# A nanobody interface with a dinitrogenase iron-molybdenum cofactor biosynthesis domain

The starting design is a nanobody modelled against a dinitrogenase iron-molybdenum cofactor biosynthesis domain-containing protein.

Target sequence: MKIAVASEKNDIKAEIYPTAGRAPYYLIFEDKKLIKSIKNPFAIGGGGAGYGVIQMLSNENVDLVISGNFGPNMITVLKEKEMKYTIIDYTAKSRSRSKAIA

Starting nanobody: QVQLVESGGGSVQAGGSLRLSCAASGQTSNILIMGWFRQAPGKEREGVAALLVEVGLTYYADSVKGRFTVSLDNAKNTVYLQMNSLKPEDTALYYCAALVILDFSSGGLELYLYWGQGTQVTVSA

Structure prediction before any mutation:
Amino acid sequence: MKIAVASEKNDIKAEIYPTAGRAPYYLIFEDKKLIKSIKNPFAIGGGGAGYGVIQMLSNENVDLVISGNFGPNMITVLKEKEMKYTIIDYTAKSRSRSKAIA
Amino acid sequence: QVQLVESGGGSVQAGGSLRLSCAASGQTSNILIMGWFRQAPGKEREGVAALLVEVGLTYYADSVKGRFTVSLDNAKNTVYLQMNSLKPEDTALYYCAALVILDFSSGGLELYLYWGQGTQVTVSA
């Protein structure tokens, strides 16, 4: 299972970032180990960050994205691509074959 | 199946400290995230602090940063919330939560969120 975590830094001691689309980094874990750190090319700039991030993570074969929150446009794209996600800041639901956070 | 048992809630004066505990039992090897949520009267439930169990990344709501610390005792599958410099606005019912991987197979990823019963924290002026 490959997990992407929205992160403030490229460091496993970092905090999970509150908003996924503008997270400075994505840390990718497999088998409980950090396998890749990505500086988010969409962290700064205009609109469309959510789509860009999800496409990027899809290309990395990510199974689950973790963030404090996700913007509404980003949630729409996550559901369209059937990518699972977890919102730490409040109760959320995963889509497809995943059970939602209750 | 995972059971969560919270303890450590109570009443305290503003500026005081409390430490909440949440012990997980059952099939705990698949716990991905443990954390704390709270709900004040008339408000929606909100995330307070969380920890990605096997890798140690943490999350804090802005309202508690610098005052609250989440930590984990791996050997006991117990998450703690150390709450310092408490304010009346921290008054809420605090819930422990655990996000668990139920299944990961060719059929996809299944996650489930287990909740504790909640423990009351009351901070008086």

Numbering runs sequentially along each chain and follows no antibody scheme. The nanobody's CDR2 lies against a largely hydrophobic surface, with Leu57 among target Val5, Ile12, Ile16, Leu27 and Phe29. Binder Thr58 forms a backbone hydrogen bond with target Ile16, and binder Tyr59 hydrogen-bonds to target Asp89. CDR3 reaches target Met1, Leu64, Lys84, Thr86 and Lys99, while framework Phe37 meets target Tyr90.

All structures here are computed, as is every judgement that binding rises, falls or holds. Each variant is built on the current lead, the best design so far, and compared with it.

## CDR3 and the hydrophobic centre of CDR2

G108D, in CDR3, is predicted to leave binding essentially unchanged. Neither glycine nor aspartate keeps a steady hold on the target, so the added charge appears to have little to act on. The starting design remains the lead.

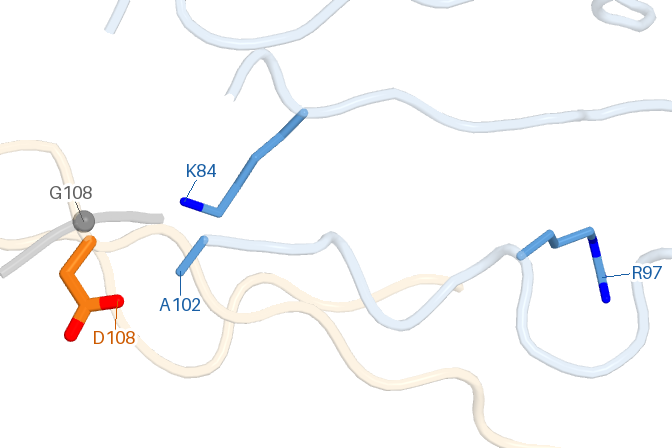
G108D near target Lys84, Arg97 and Ala102, with the old side chain gray, the new one orange and target residues blue, as in all close-ups. Here and below, any dashes link polar atoms that lie close in one sampled model; the description keeps to bonds found in a majority of the models.

L57K, in CDR2, is predicted to diminish binding sharply. The leucine sits among target Val5, Ile12, Ile16, Leu27 and Phe29, whereas the lysine variant cannot be placed reliably. The likely cause is the cost of burying a charge among nonpolar side chains, and the leucine stays.

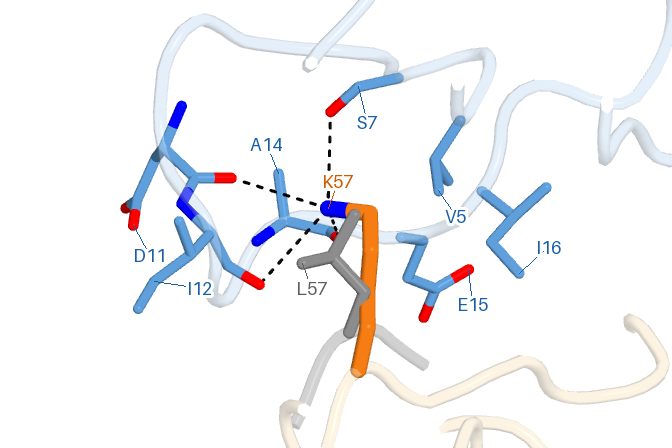
L57K with target Val5, Ile12 and Ile16 among the surrounding residues.

With L111Y, in CDR3, predicted binding falls steeply. Binder Leu111 rests against target Leu64, and the tyrosine variant has no dependable binding arrangement. The larger ring may fit poorly in this version of the loop. The substitution is discarded.

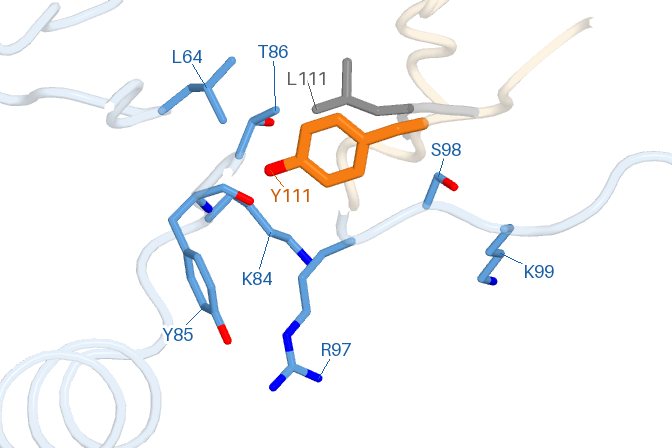
L111Y beside target Leu64, Tyr85, Thr86 and Lys99.

Combining L32N in CDR1 with L109Y and Y112N in CDR3 is predicted to diminish binding greatly. In the lead, Leu32 grazes target Ile3, Leu64 and Ile66, Leu109 lies against target Met1 and Lys84, and Tyr112 meets target Lys99. The variant's position is uncertain. Lost nonpolar surface or added bulk could be responsible, but no single substitution can be blamed, and none is kept.

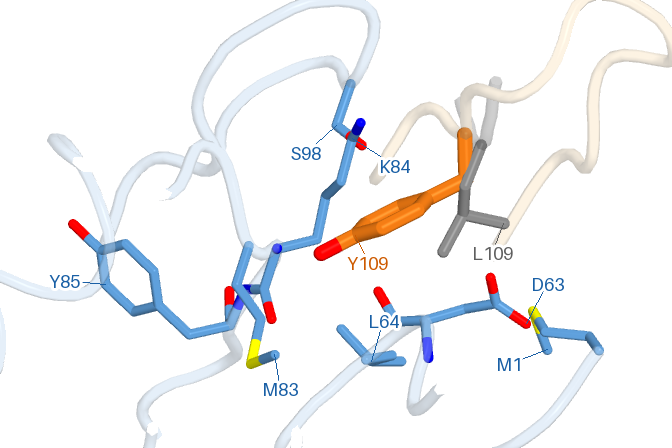
L109Y near target Met1, Leu64 and Lys84, with the variant laid onto the earlier design's pose.

L111H is predicted to diminish binding. The leucine's contact with target Leu64 again gives way to a complex that cannot be modelled with confidence. A polar ring is plausibly a poor partner for that aliphatic side chain, and Leu111 is retained.

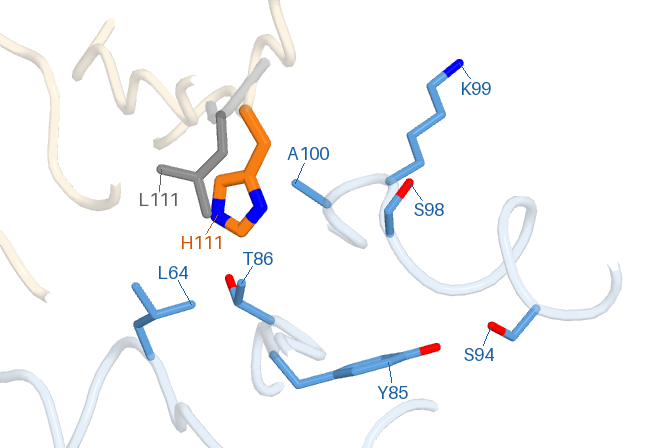
L111H among target Leu64, Thr86, Lys99 and Ala100.

## CDR2 and the surface around target Phe29

E54F is predicted to boost binding. Binder Glu54 forms a salt bridge with target Lys32; phenylalanine gives this up but still lies along the lysine and also reaches target Ile3 and Phe29. Elsewhere, binder Leu32 settles against target Ile66, and binder Leu57 gains a backbone hydrogen bond with target Ile12. Covering nonpolar surface appears to be worth more here than a charge pair that competes with water. This variant becomes the current lead.

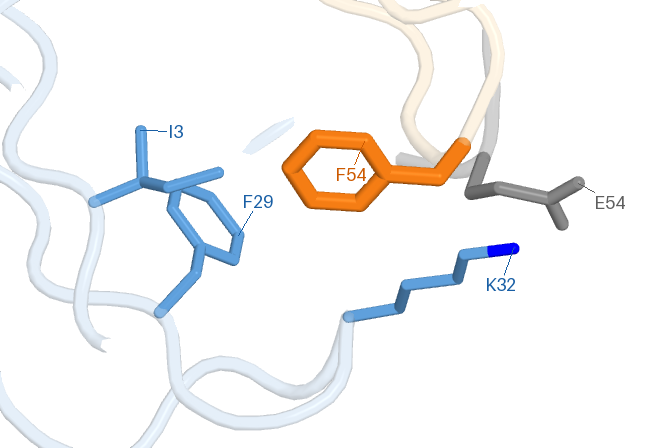
E54F with target Ile3, Phe29 and Lys32.

Adding a hydroxyl to that ring, through F54Y, is predicted to diminish binding. Tyrosine keeps the contact with target Lys32 but loses Ile3 and Phe29. Binder Leu52 also leaves target Ile66, although binder Leu111 gains contact with target Leu64. The hydroxyl probably keeps the ring from settling into the nonpolar site, so Phe54 stays.

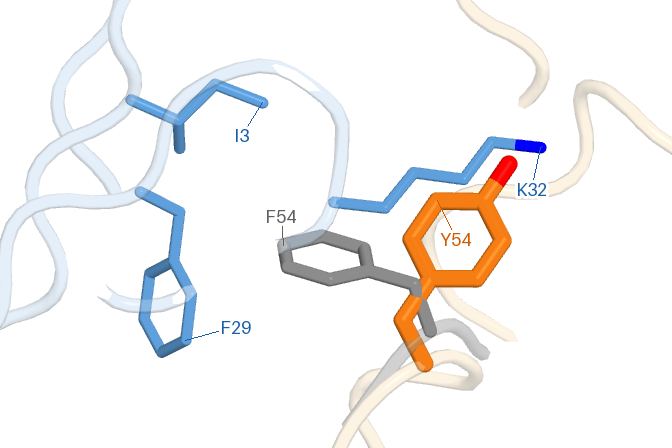
F54Y with target Ile3, Phe29 and Lys32.

F54S and L57A in CDR2, together with D103S in CDR3, bring a large predicted loss of binding. The variant has no reliable placement. Binder Phe54 and Leu57 cover the hydrophobic surface around target Phe29, while Asp103 only brushes target Met1. Shortening the CDR2 side chains is the likeliest explanation, though their effects are not separated. The lead is unchanged.

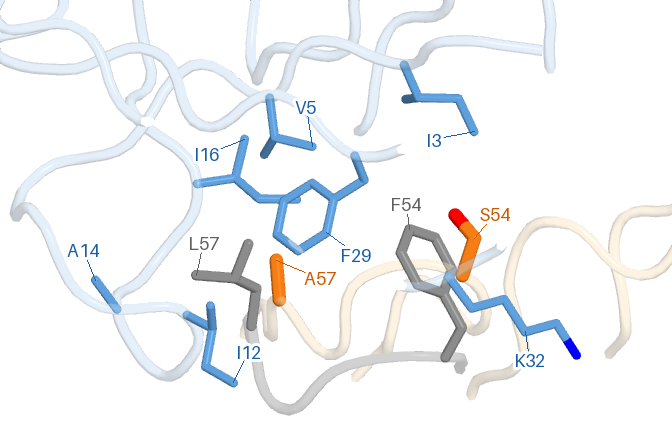
L57A and F54S facing target Ile3, Val5, Ile16 and Phe29.

L57M is predicted to boost binding. Methionine retains target Val5, Ile16 and Leu27 and reaches Ser7, while giving up Ala14, Phe29 and both the packing and the backbone hydrogen bond with Ile12. Binder Tyr59 gains target Pro18, and binder Phe54 loses target Ile3. These exchanges do not clearly explain the gain, although a flexible, unbranched nonpolar chain may fit the pocket more easily. Met57 is carried forward in the new lead.

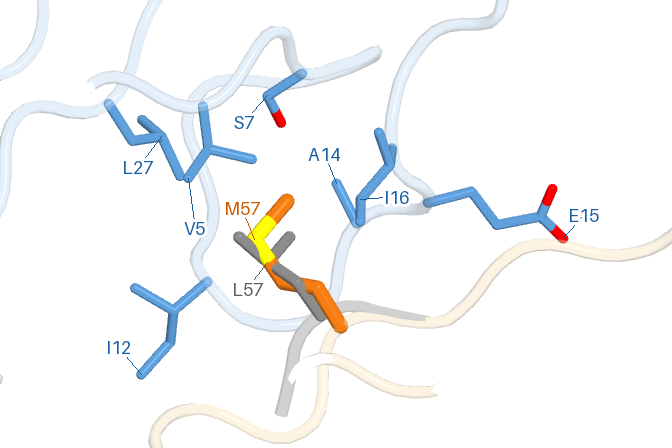
L57M among target Val5, Ser7, Ile16 and Leu27.

## CDR3 and the target's terminal segments

F104V has no appreciable effect on predicted binding. Binder Phe104 touches target Met1 and Asp63 in the starting design but has no persistent contact in the current lead, and valine makes none either. The ring seems dispensable, but the lead stands.

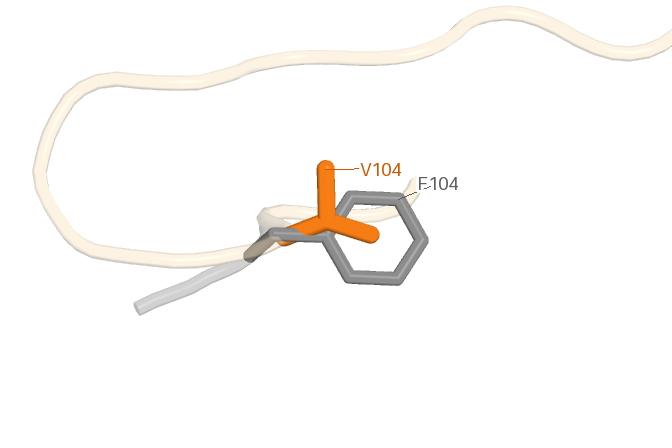
F104V, with no target residue close enough to be drawn.

The CDR3 substitutions I101L, G107R and L111G are together predicted to boost binding. Binder Leu101 meets target Met1 as the isoleucine did, and position 107 has no steady contact before or after. Leu111, by now only loosely touching the target, gives way to a glycine whose backbone hydrogen-bonds with that of target Ala100. Binder Met57, Leu99 and Leu109 also gain target Phe29, Ala100 and Leu64, respectively. Removing a side chain may let the backbones approach, but the gain belongs to the combination, and all three substitutions enter the lead.

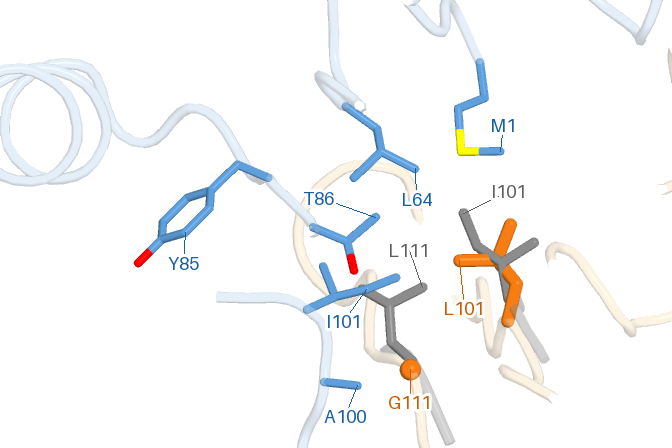
L111G and I101L with target Met1, Leu64, Thr86 and Ala100.

L99G is predicted to diminish binding. Binder Leu99 lies against target Thr86, Ala100 and Ile101, and glycine holds none of them. The nanobody shifts, its Ala50 leaving target Ile88 and its Leu109 leaving target Met1 and Leu64. New contacts from binder Phe104 to target Thr86 and binder Tyr112 to target Tyr90 apparently do not compensate. The leucine, which may brace the loop, is kept.

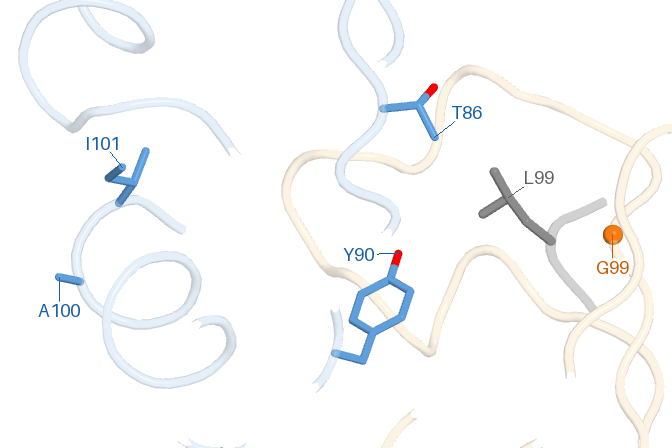
L99G near target Thr86, Tyr90, Ala100 and Ile101.

Predicted binding holds steady when F104V, E110S and Y112M are combined. Position 104 still has no lasting contact. Binder Glu110 lies against target Lys99, whereas serine merely grazes target Ile101, and position 112 trades target Ser98 and Lys99 for Arg97. This edge of the interface seems to accept different arrangements. None of the substitutions is adopted.

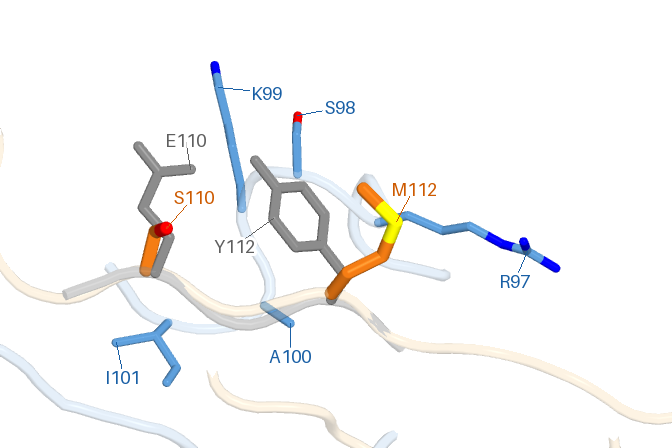
Y112M and E110S beside target Arg97, Ser98, Lys99 and Ile101.

E110S alone is likewise predicted to preserve binding. Serine again only skims target Ile101, and both position 110 and binder Tyr112 lose target Lys99. Contact with that lysine therefore appears to contribute little. The lead keeps Glu110.

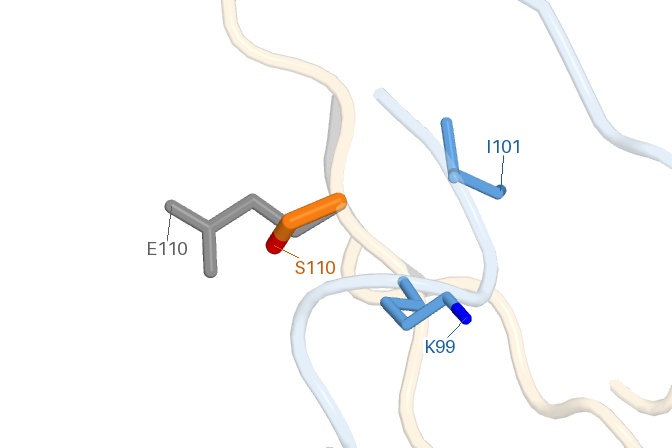
E110S with target Lys99 and Ile101.

A variant carrying T58L in CDR2 with L99E and G111Y in CDR3 is predicted to bind about as well as the lead. Position 58 keeps its backbone hydrogen bond with target Ile16. Binder Glu99 replaces the leucine's packing with a salt bridge to target Lys93. Binder Tyr111 loses the bond to target Ala100 but hydrogen-bonds to the backbone of target Tyr85 and rests on Thr86. Binder Gly47, Met57 and Ala97 gain target Thr91, Ile12 and Tyr90, respectively, while the contacts with target Lys99 disappear.

The new interactions may offset those lost. Since L111Y is strongly unfavourable in the starting design, tolerance of tyrosine here seems to depend on the surrounding residues. The variant is not carried forward.

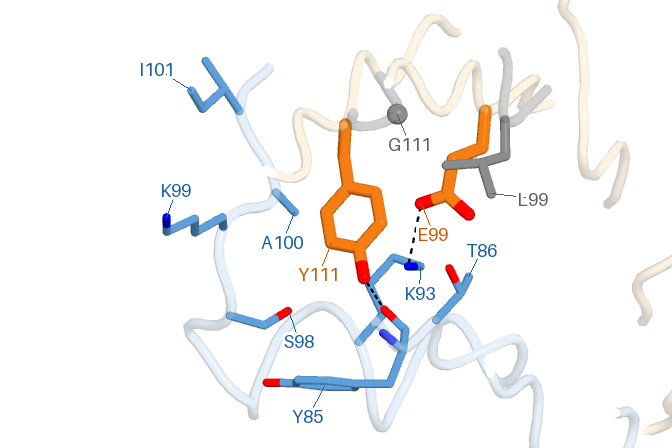
G111Y and L99E with target Tyr85, Thr86, Lys93 and Ala100.

G111A is predicted to diminish binding. The backbone hydrogen bond with target Ala100 disappears, leaving only glancing contact with that residue and target Ile101. Binder Leu99 also loses target Ala100, although binder Met57 gains target Ile12. A methyl group may be enough to disturb the close backbone approach without supplying the alternative contacts seen with tyrosine. Gly111 stays.

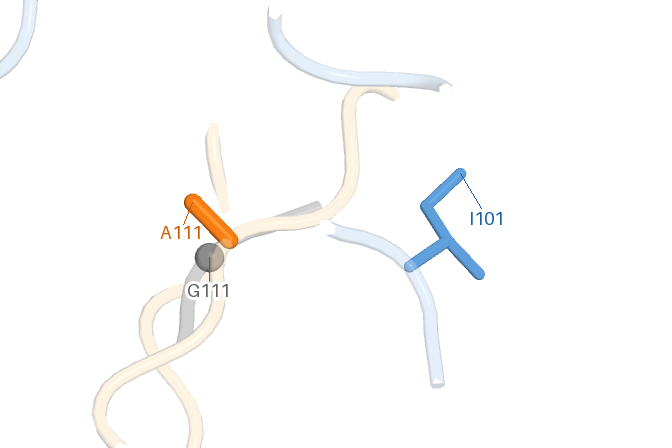
G111A beside target Ile101.

V100P leaves predicted binding about level. Neither residue engages the target steadily, yet the pose shifts. Binder Ser105 and Ser106 hydrogen-bond to the backbone of target Tyr85, while binder Leu99 loses target Ala100 and binder Leu109 loses target Met1 and Leu64. Proline may reshape the loop into a comparable arrangement, and the lead remains.

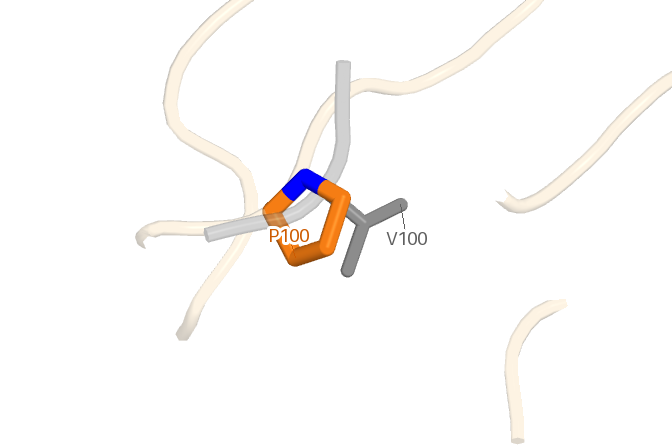
V100P, with no target residue near enough to be shown.

Y112F is predicted to make little difference to binding. The tyrosine lies against target Ser98 and Lys99, whereas phenylalanine only brushes Ser98; binder Met57 meanwhile gains target Ile12. The hydroxyl appears unimportant, and the substitution is not adopted.

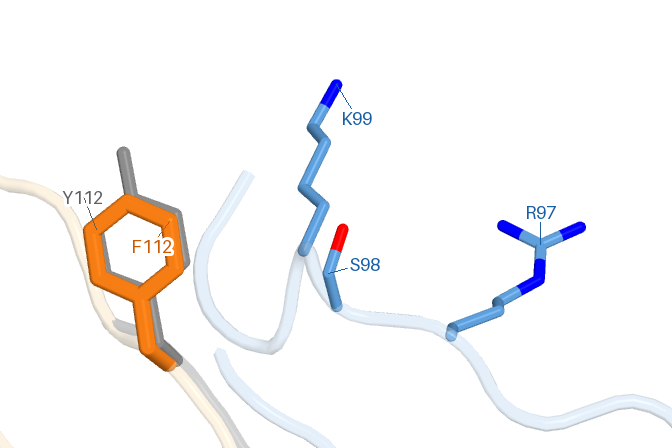
Y112F near target Arg97, Ser98 and Lys99.

## The complete interface

The best design carries E54F, L57M, I101L, G107R and L111G. It is predicted to bind far better than the starting nanobody, with moderate confidence in the modelled interface.

Final nanobody: QVQLVESGGGSVQAGGSLRLSCAASGQTSNILIMGWFRQAPGKEREGVAALLVFVGMTYYADSVKGRFTVSLDNAKNTVYLQMNSLKPEDTALYYCAALVLLDFSSRGLEGYLYWGQGTQVTVSA

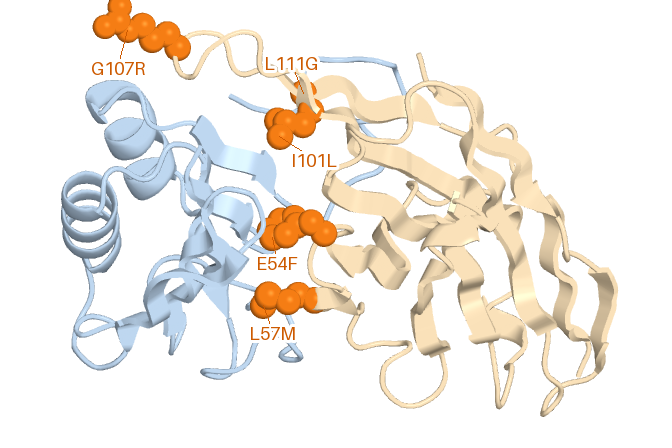
The final complex, with the target pale blue, the binder pale orange and side chains that differ from the start as orange spheres.

The predictions favour nonpolar CDR2 side chains against the target surface formed by Val5, Ile16, Leu27 and Phe29. Binder position 57 does best with methionine, ahead of leucine, and position 54 with phenylalanine, ahead of glutamate or tyrosine. Alongside them, binder Thr58 and Tyr59 hydrogen-bond to target Ile16 and Asp89, although neither bond is tested by removal.

In CDR3, the favoured arrangement places Leu99 against target Thr86, Ala100 and Ile101, Leu109 against target Met1 and Leu64, and Gly111 in a backbone hydrogen bond with target Ala100. Glutamate at 99 and tyrosine at 111 are tolerated when introduced together with T58L. Binder positions 100, 104, 108, 110 and 112 accept some variation without predicted gain.

The predictions argue against lysine at binder position 57, shortening 54 and 57 together, and glycine at 99. At position 111, they disfavour tyrosine or histidine in the starting loop and alanine in the final one.